Mutating a nanobody against a DNA methyltransferase

The target was methylated-DNA--[protein]-cysteine S-methyltransferase from Burkholderiaceae.

Target sequence: MKNLPFDAPAGRAAGASRTQPGMKPFDAVIDAPFGKVGIRADESSVREIVYLPGDIRSIAPESPLAMAAAAQIRAYFQTPSTRFDLPLAIGGTAFQRRVWQGISSIAPGSVWTYGQLAREIGSVPRAVGQACGSNPLPIVIPCHRVVASGGIGGFAHHPGEGFYRNVKRWLLAHEGVSIA

Starting nanobody, numbered sequentially along its chain: DVQLVESGGGLVQPGGSLRLSCAASGFSFRINNMGWFRQAPGKEREFIGAIRNGDGRTYYADSEQGRFTISRDNSKNTLYLQMNSLRPEDTAVYYCAKPDAIYVRDPTVENVDYWGQGTLVTVSS

Structure prediction before any mutation:
């Protein structure tokens, strides 16, 4: 999965997958408290959610599914217990899908460590961490709820301070979780 | 070894109720979506409904008319199907199912990873 931009400088799309040659444009770009969120959807499923910096141009959703995804994400920004109900198109390996399903079981206001998730999956923390960073649908698949044993950890394949860790910190605080 | 073992089937009169159970082992029950299917004699296996991990949201086939309720107890690794107002056309073998990961709404026979052995429900006047 390459849907989250890991090397984006300030002022660029911050998800793993940006507008690149041959890539589908965003179907929506909506405001978020930390910047913007990009959404890619087809006729039957949501394919990708991308964290974006605040200076990316907004795009109003026009298809029914993009409108539904945008509405639910906006509702989540107002109410951390929002229950997502969206058809998702998830690729990835069988292992990645098991990790993402495990992440999806973590309730808002709760966190698991990478070790805890690894135990549930029958794997090891490094492999689980790699799969967490490759999540194509952050927020809906709440990878921000997986943390290191000693602190917040990395986010979106970025281990240090910066935009992505600030997004993670915001999402956890929004859900009532305080981690340094 | 993944195992799904259904129980609670049997003979019931029309208008009656039954509660089916499915005991799960060999995988982490609480992180998996789960579902119920049934197969009437001479028919294809059909989806009844599913229950999501995490918040426990349920989804039912369009043909279902509010008579069935799916629930789960993660502490007992058990999935349930409460069936009310049973009709003779509900006669079928009922199957517990573990769908492929990430399906949250609409598992199909083709995307089920594991099936139980089935439990027979007979509704007869």
């Amino acid at each position: 999965m390459k849907n989250l931009p890991f090397d984006a400088p300030a002022g660029r799309a911050a998800g793993a997958s940006r507008t690149q040659p041959g890539m589908k444009p965003f179907d929506a770009v909506i405001d978020a408290p930390f910047g913007k969120v990009g959404i890619r959807a087809d006729e039957s499923s949501v394919r990708e959610i991308v964290y974006l910096p605040g200076d990316i141009r907004s795009i109003a959703p026009e298809s029914p599914l993009a409108m539904a995804a945008a509405a639910q994400i906006r509702a989540y920004f107002q109410t951390p217990s929002t229950r997502f109900d969206l058809p998702l198109a998830i690729g990835g390996t069988a292992f990645q899908r098991r990790v993402w399903q495990g992440i999806s079981s973590i309730a808002p206001g709760s966190v698991w460590t990478y070790g805890q998730l690894a135990r549930e999956i029958g794997s090891v923390p490094r492999a689980v961490g790699q799969a967490c960073g490759s999540n194509p649908l952050p927020i809906v698949i709440p990878c921000h709820r997986v943390v290191a044993s000693g602190g917040i950890g990395g986010f979106a394949h970025h281990p240090g301070e910066g935009f992505y860790r600030n997004v993670k910190r915001w999402l956890l605080a929004h859900e009532g979780v305080s981690i340094a | 070894d993944v195992q799904l073992v259904e129980s609670g089937g049997g003979l019931v009169q029309p208008g009656g109720s039954l509660r089916l159970s499915c005991a799960a082992s060999g995988f982490s029950f609480r992180i998996n979506n789960m579902g119920w299917f049934r197969q009437a004699p001479g028919k294809e296996r059909e989806f009844i409904g599913a229950i999501r991990n995490g918040d426990g949201r349920t989804y039912y086939a369009d043909s279902e008319q509010g008579r069935f309720t799916i629930s789960r107890d993660n502490s007992k690794n058990t999935l349930y199907l409460q069936m009310n107002s049973l009709r003779p056309e509900d006669t079928a073998v009922y199957y517990c199912a573990k769908p492929d990961a990430i399906y949250v709404r609409d598992p199909t026979v083709e995307n089920v990873d594991y099936w139980g052995q089935g439990t027979l429900v007979t509704v007869s006047s």

Every structure and outcome here came from a computer prediction, not a laboratory measurement.

The first design carried R57H in CDR2. The binder's R57 had formed a salt bridge with target D85 while lying against target R83, another positive residue. Predicted affinity was higher, and this became the best design so far. H57 stayed against R83 and gave up the salt bridge. Elsewhere, binder N53 gained a hydrogen bond to target S104, and binder N32 lost one to target Q101. Histidine is mostly uncharged, so relief from repulsion probably outweighed the lost charge pair.

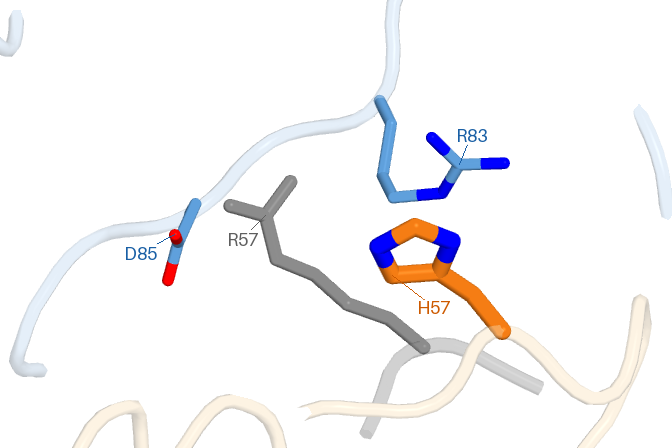
R57H beside target R83 and D85, with the old side chain in gray, the new one in orange and target residues in blue. These views use one predicted model apiece and draw its polar contacts as dashes; some don't hold up in repeat predictions, and the text doesn't count them.

The next design combined R30S in CDR1, the reversal H57R and I102P in CDR3. R30 had touched target W112 and formed a salt bridge with target E120, H57 had met target R83, and I102 had rested on target I90, W100 and Q101. This was a much poorer predicted binder and was dropped. It could not be placed reliably on the target. Lost CDR1 contacts and renewed repulsion may both have contributed.

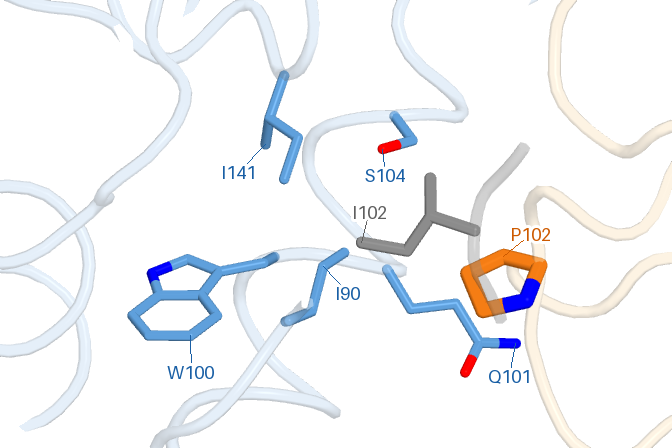
I102P with target I90, W100, Q101, S104 and I141.

I31L, N53T and H57E were then made together. I31 in CDR1 had fitted against target G102, S105, W112 and E120, its backbone hydrogen-bonded to target Q101. N53 in CDR2 had bonded to the target's S104 and Q101 backbone, and H57 had touched target R83. Predicted affinity was far lower, and none was kept. No dependable binding arrangement emerged, although altered branching at positions 31 and 53 could have spoiled the fit against the target helix.

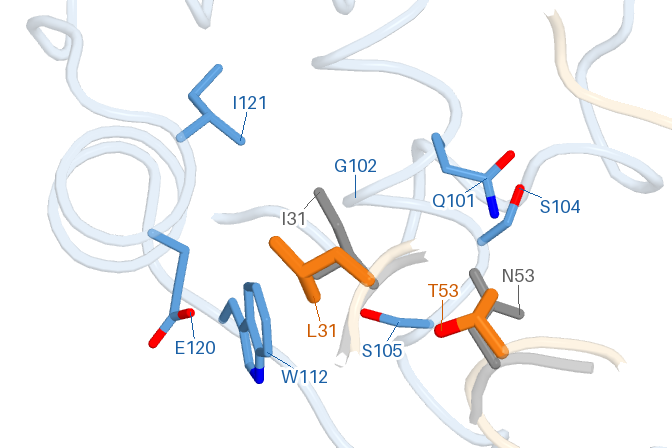
I31L and N53T among target Q101, G102, S104, S105, W112 and E120.

I102P was next tried alone, replacing the side chain that met target I90, W100 and Q101. Predicted affinity was about the same, so the R57H design remained the best so far. Proline kept those contacts and also reached target I141, while a hydrogen bond to Q101 passed from the binder's I31 backbone to N32. This largely nonpolar patch seemed to accept either side chain, suggesting that I102P alone had not caused the earlier large drop.

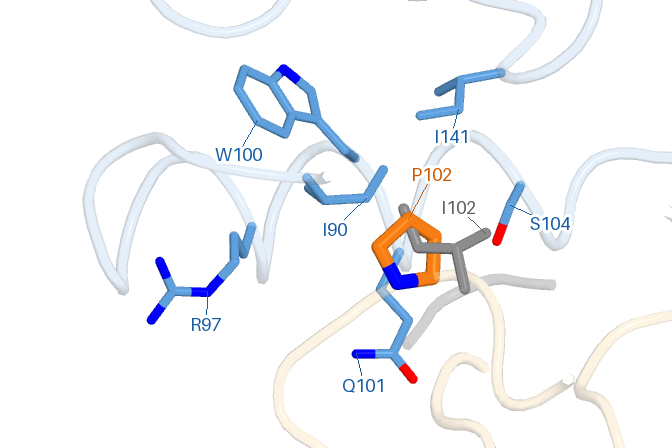
I102P near target I90, R97, W100, Q101 and I141.

D100G removed a CDR3 side chain that had formed a salt bridge with target R97. The design was expected to bind about as well as the best so far and was not adopted. G100 only grazed target Q101. The salt bridge apparently added little, as often happens when charged groups can interact with water instead.

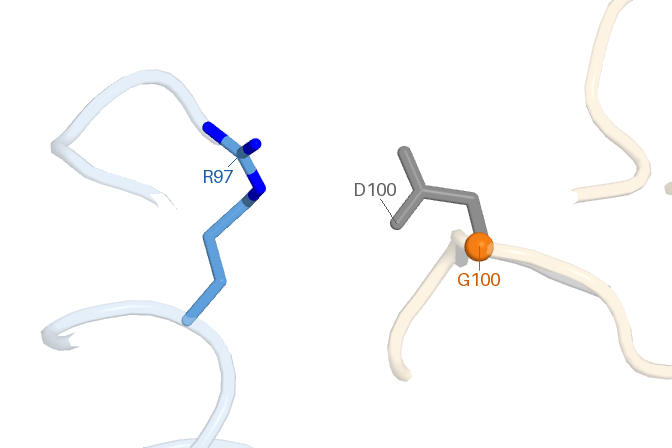
D100G beside target R97.

Another design paired R30K with N33T in CDR1. R30 had lain against target W112 and E120, forming a salt bridge with the latter, whereas N33 had only brushed target Q101. The result was a much poorer predicted binder, and both mutations were discarded. K30 kept the salt bridge but lost W112, and T33 stayed at the fringe of Q101. Lysine lacks the flat end group that lets arginine rest on an aromatic ring, which may have mattered, but threonine could also have disturbed the loop.

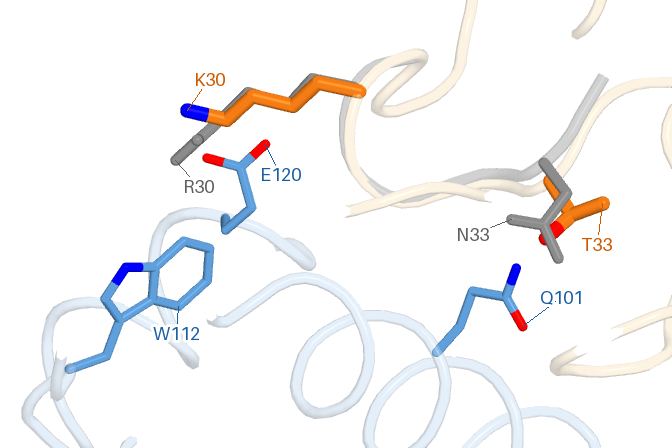
R30K and N33T with target Q101, W112 and E120.

G56S in CDR2 came with A101W and P107L in CDR3. A101 had made only slight contact with target Q101, and the other two had no lasting contact with the target. Expected to be a stronger binder, this became the best design so far, with all three mutations carried forward. W101 reached target I90, and binder Y103 settled against target L86 and P87, although the backbone of binder I31 lost its bond to Q101. S56 and L107 remained outside the interface. Added nonpolar contact from tryptophan was a plausible cause, but it was never tested alone.

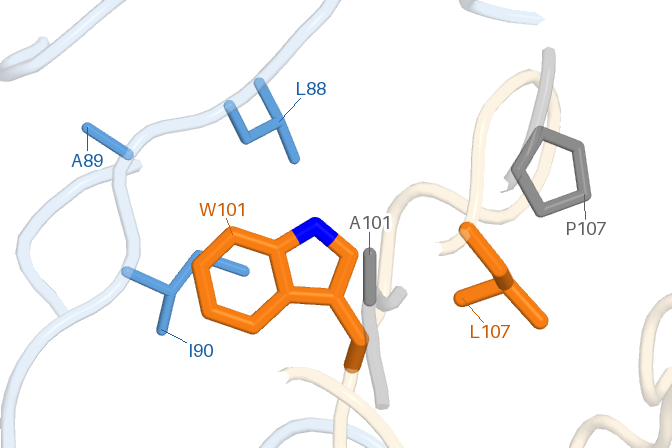
A101W and P107L with target L88, A89 and I90.

N33K put a positive charge at a CDR1 position that had scarcely reached target Q101. Predicted affinity was much lower, so N33 stayed. K33 found no steady partner. Binder I31 and N32 gained hydrogen bonds to Q101, but binder S28 lost its packing against target E120, R30 its salt bridge to E120, and N53 its bond to target S104. Since N33T had also accompanied a large drop, asparagine here may have helped position the neighboring contact residues.

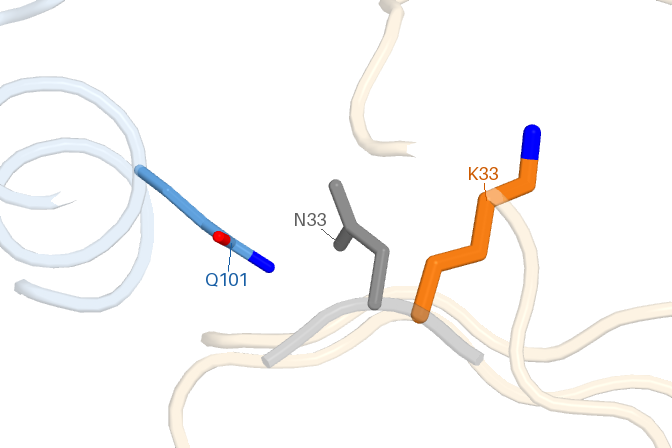
N33K near target Q101.

P99I and I102P shifted a proline along CDR3. P99 had skimmed target Q101, and I102 now lay against target L88, I90, W100, Q101 and I141. The pair gave a better predicted binder, which became the best design so far. I99 had no steady target contact, and P102 kept only I90. Binder I31 and N32 both hydrogen-bonded to Q101, while binder R30 lost its salt bridge and Y103 its contacts with target L86 and P87.

In this design, binder W101 lay against target I90, R97, W100, Q101 and I141 and hydrogen-bonded to target S104. Proline restricts the backbone, so moving it may have reshaped the loop to seat the tryptophan. I102P had been neutral earlier, so the gain could have depended on P99I, on the mutations adopted since, or on both.

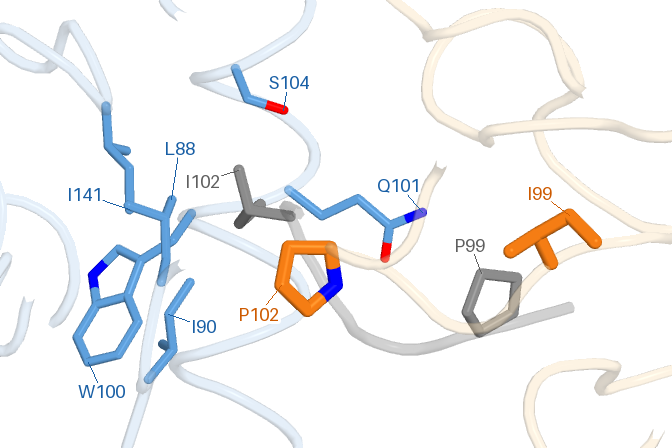
P99I and I102P with target L88, I90, W100, Q101 and I141.

The following design held I31H, G54S and H57W. I31 had nestled among target Q101, G102, S105 and E120, G54 in CDR2 had lightly touched target S104 and S105, and H57 had hydrogen-bonded to target R83. It was expected to be a far weaker binder and was set aside. The modelled complex was too uncertain to interpret. A polar ring may have fitted poorly in the space of I31, but the added bulk in CDR2 could also have been responsible.

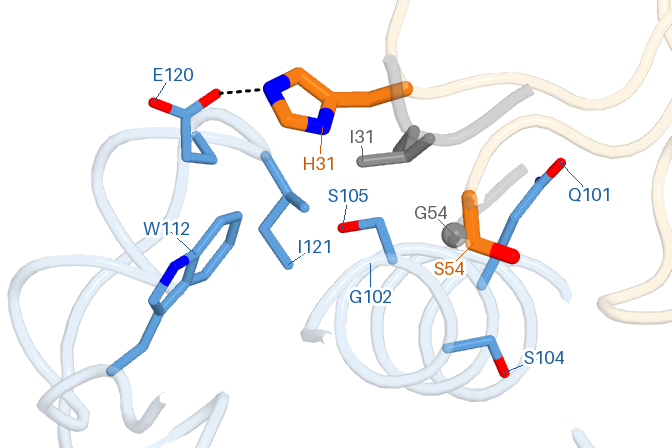
I31H and G54S among target Q101, G102, S104, S105 and E120.

R105Y replaced the CDR3 arginine that formed a salt bridge with target D85. Predicted affinity was lower, and arginine was retained. Y105 made only glancing contact with target D85 and P87, though binder Y59 gained a hydrogen bond to D85. That neutral bond probably could not replace the charge pair, which seemed more valuable than the one removed by D100G.

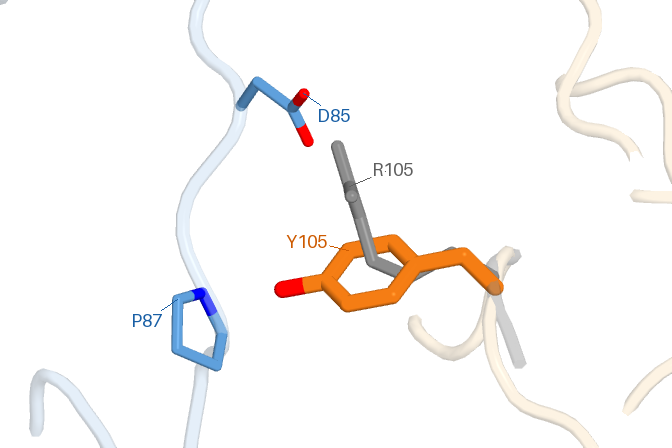
R105Y beside target D85 and P87.

G54P was combined with V112I in CDR3. G54 had sat at the edge of target S104 and S105, and V112 had no regular target contact. Predicted affinity was essentially unchanged, and neither mutation was taken forward. P54 pressed against target S105, I106 and A107, while I112 stayed out of contact. However, binder N53 lost its hydrogen bonds to target Q101 and S104, and binder W101 lost its bond to S104. The new packing and the lost bonds may have cancelled out.

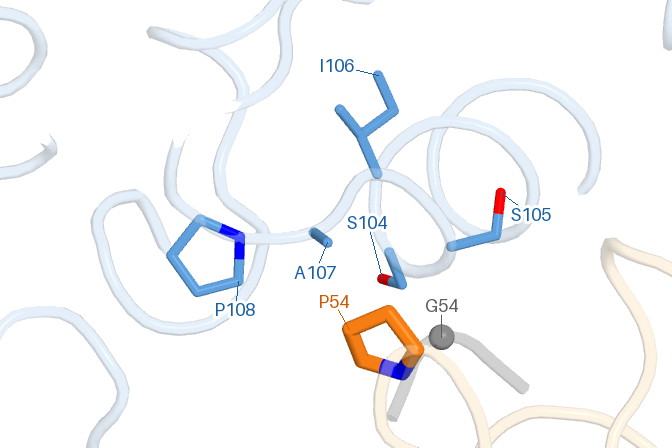
G54P with target S104, S105, I106 and A107.

I31T, R52I and D113N changed CDR1, CDR2 and CDR3 respectively. I31 had contacted target Q101, G102, S105 and E120. R52 had hydrogen-bonded to the backbone of target F84 despite lying against the like-charged target R83, and D113 had no steady target partner. A much poorer predicted binder resulted and was rejected. With no reliable placement on the target, the cause stayed open, but reduced nonpolar contact at position 31 and loss of the F84 bond were both candidates.

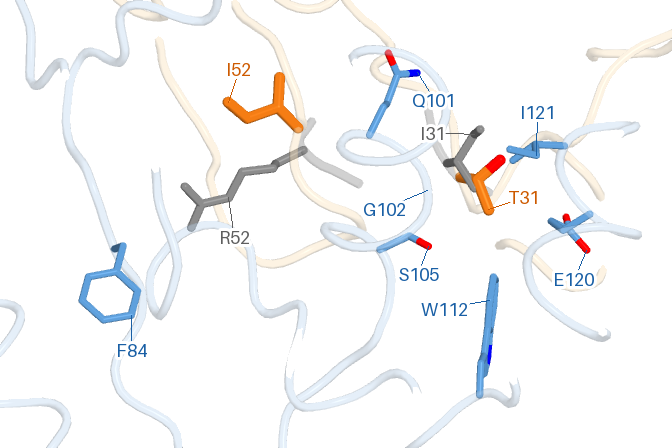
I31T and R52I with target F84, Q101, G102, S105 and E120.

S28K, N53P and D55G each replaced a polar contact residue. S28 in CDR1 had hydrogen-bonded to target E120, N53 had bonded to target Q101 and S104, and D55 in CDR2 had formed a salt bridge with target R83. Predicted affinity fell far below that of the best design so far, which stood. No trustworthy complex was obtained. Proline and glycine cannot make those side-chain bonds, so several attachments were probably lost at once.

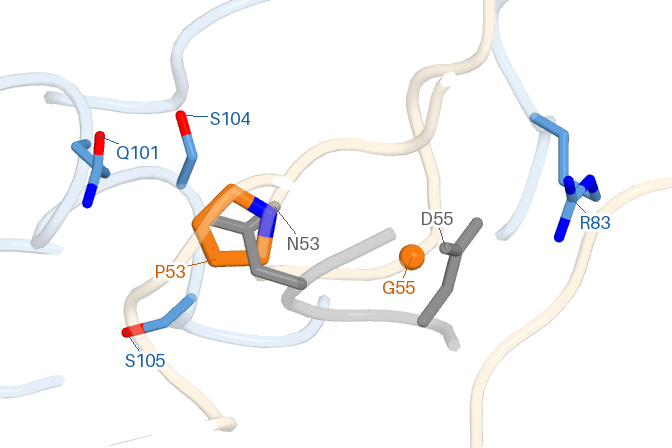
N53P and D55G near target R83, Q101, S104 and S105.

S28R was then paired with V109W in CDR3. S28 had both touched and hydrogen-bonded to target E120, while V109 had no lasting target contact. This design was expected to be a much weaker binder and was not kept. R28 touched E120 without forming a salt bridge, binder R30 lost its contact with E120, and W109 found no target partner. The long arginine may have crowded a spot suited to serine, as lysine might have done before, although an effect of W109 on CDR3 could not be excluded.

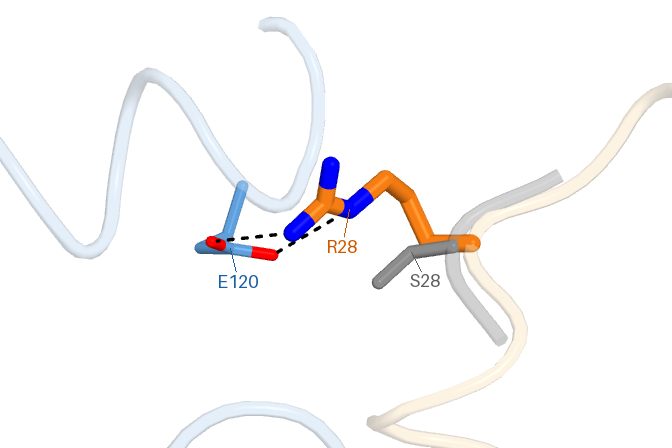
S28R beside target E120.

V112I and D113K altered the end of CDR3, where neither original residue had steadily touched the target. The design was a poorer predicted binder and was abandoned. The new residues made no steady contact either, but binder R52 drew away from target R83, and binder N53 exchanged its hydrogen bond to target S104 for simple packing. Direct contacts did not explain the result. V112I had appeared in a neutral design, so an indirect effect of the charge reversal seemed more likely.

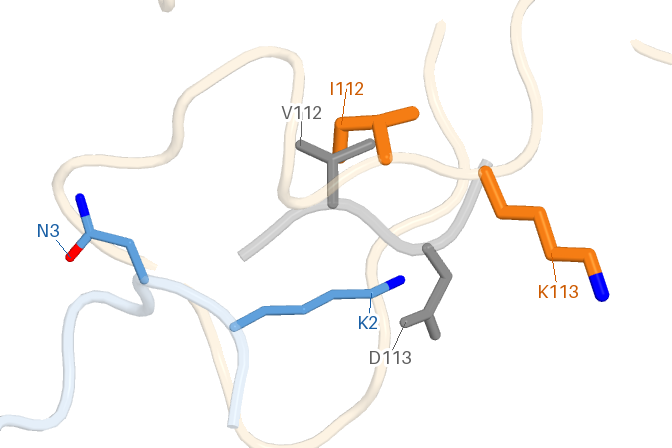
V112I and D113K with target K2 and N3.

N32L replaced the CDR1 asparagine that hydrogen-bonded to target Q101 with a nonpolar residue of similar size. Predicted affinity was far lower, so N32 was kept. L32 hardly reached Q101, binder I31 lost its packing against target Q101 and S105, and binder N53 lost its bond to target S104, although binder R30 regained its salt bridge with target E120. Earlier designs had improved without the N32 hydrogen bond, so the wider disturbance probably mattered more than that bond alone.

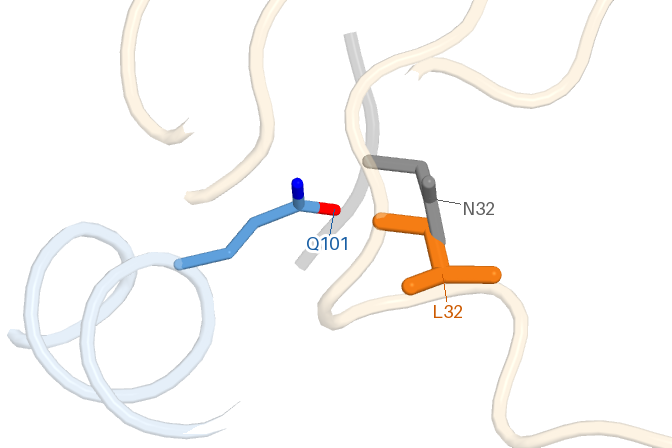
N32L beside target Q101.

The best design overall carried G56S, R57H, P99I, A101W, I102P and P107L, and its predicted affinity was far higher than that of the starting nanobody.

Final sequence: DVQLVESGGGLVQPGGSLRLSCAASGFSFRINNMGWFRQAPGKEREFIGAIRNGDSHTYYADSEQGRFTISRDNSKNTLYLQMNSLRPEDTAVYYCAKIDWPYVRDLTVENVDYWGQGTLVTVSS

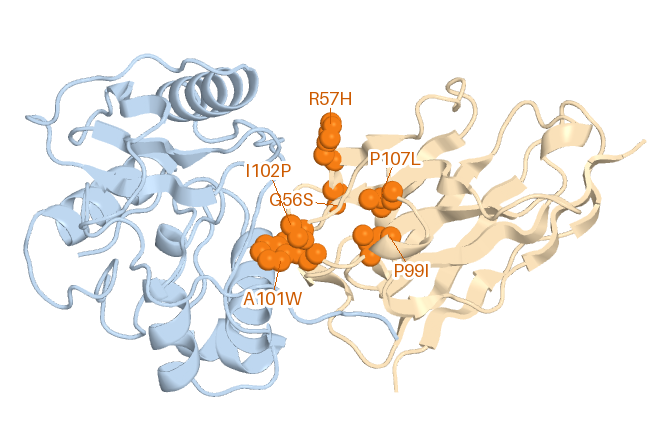
The whole final complex, with the target in pale blue, the binder in pale orange and the side chains that differ from the start as orange spheres.

The predictions favored a binder that gripped the target helix around Q101, S104 and S105 with all three loops. On the binder, that meant a nonpolar isoleucine at 31, hydrogen-bonding asparagines at 32 and 53, and a large aromatic at 101 that reached target I90, W100 and I141, with a compact proline beside it. On one flank, the binder's small polar S28 and long R30 met target E120, with R30 also resting on target W112. On the other, target R83 was matched by the binder's acidic D55 and mostly neutral H57, the target F84 backbone by binder R52, and target D85 by the binder's positive R105.

The predictions disfavored arginine at binder position 57, leucine at 32, lysine at 33 and tyrosine at 105. Every design that changed S28, R30, I31 or N53 was also a much poorer predicted binder, though each carried other mutations. Salt bridges varied in value, since those made by binder R57, D100 and R30 were each lost in a design with no fall in predicted affinity. Overall, the predictions favored preserving CDR1 and N53, easing repulsion near target R83, and fitting CDR3 to the nonpolar patch around target I90.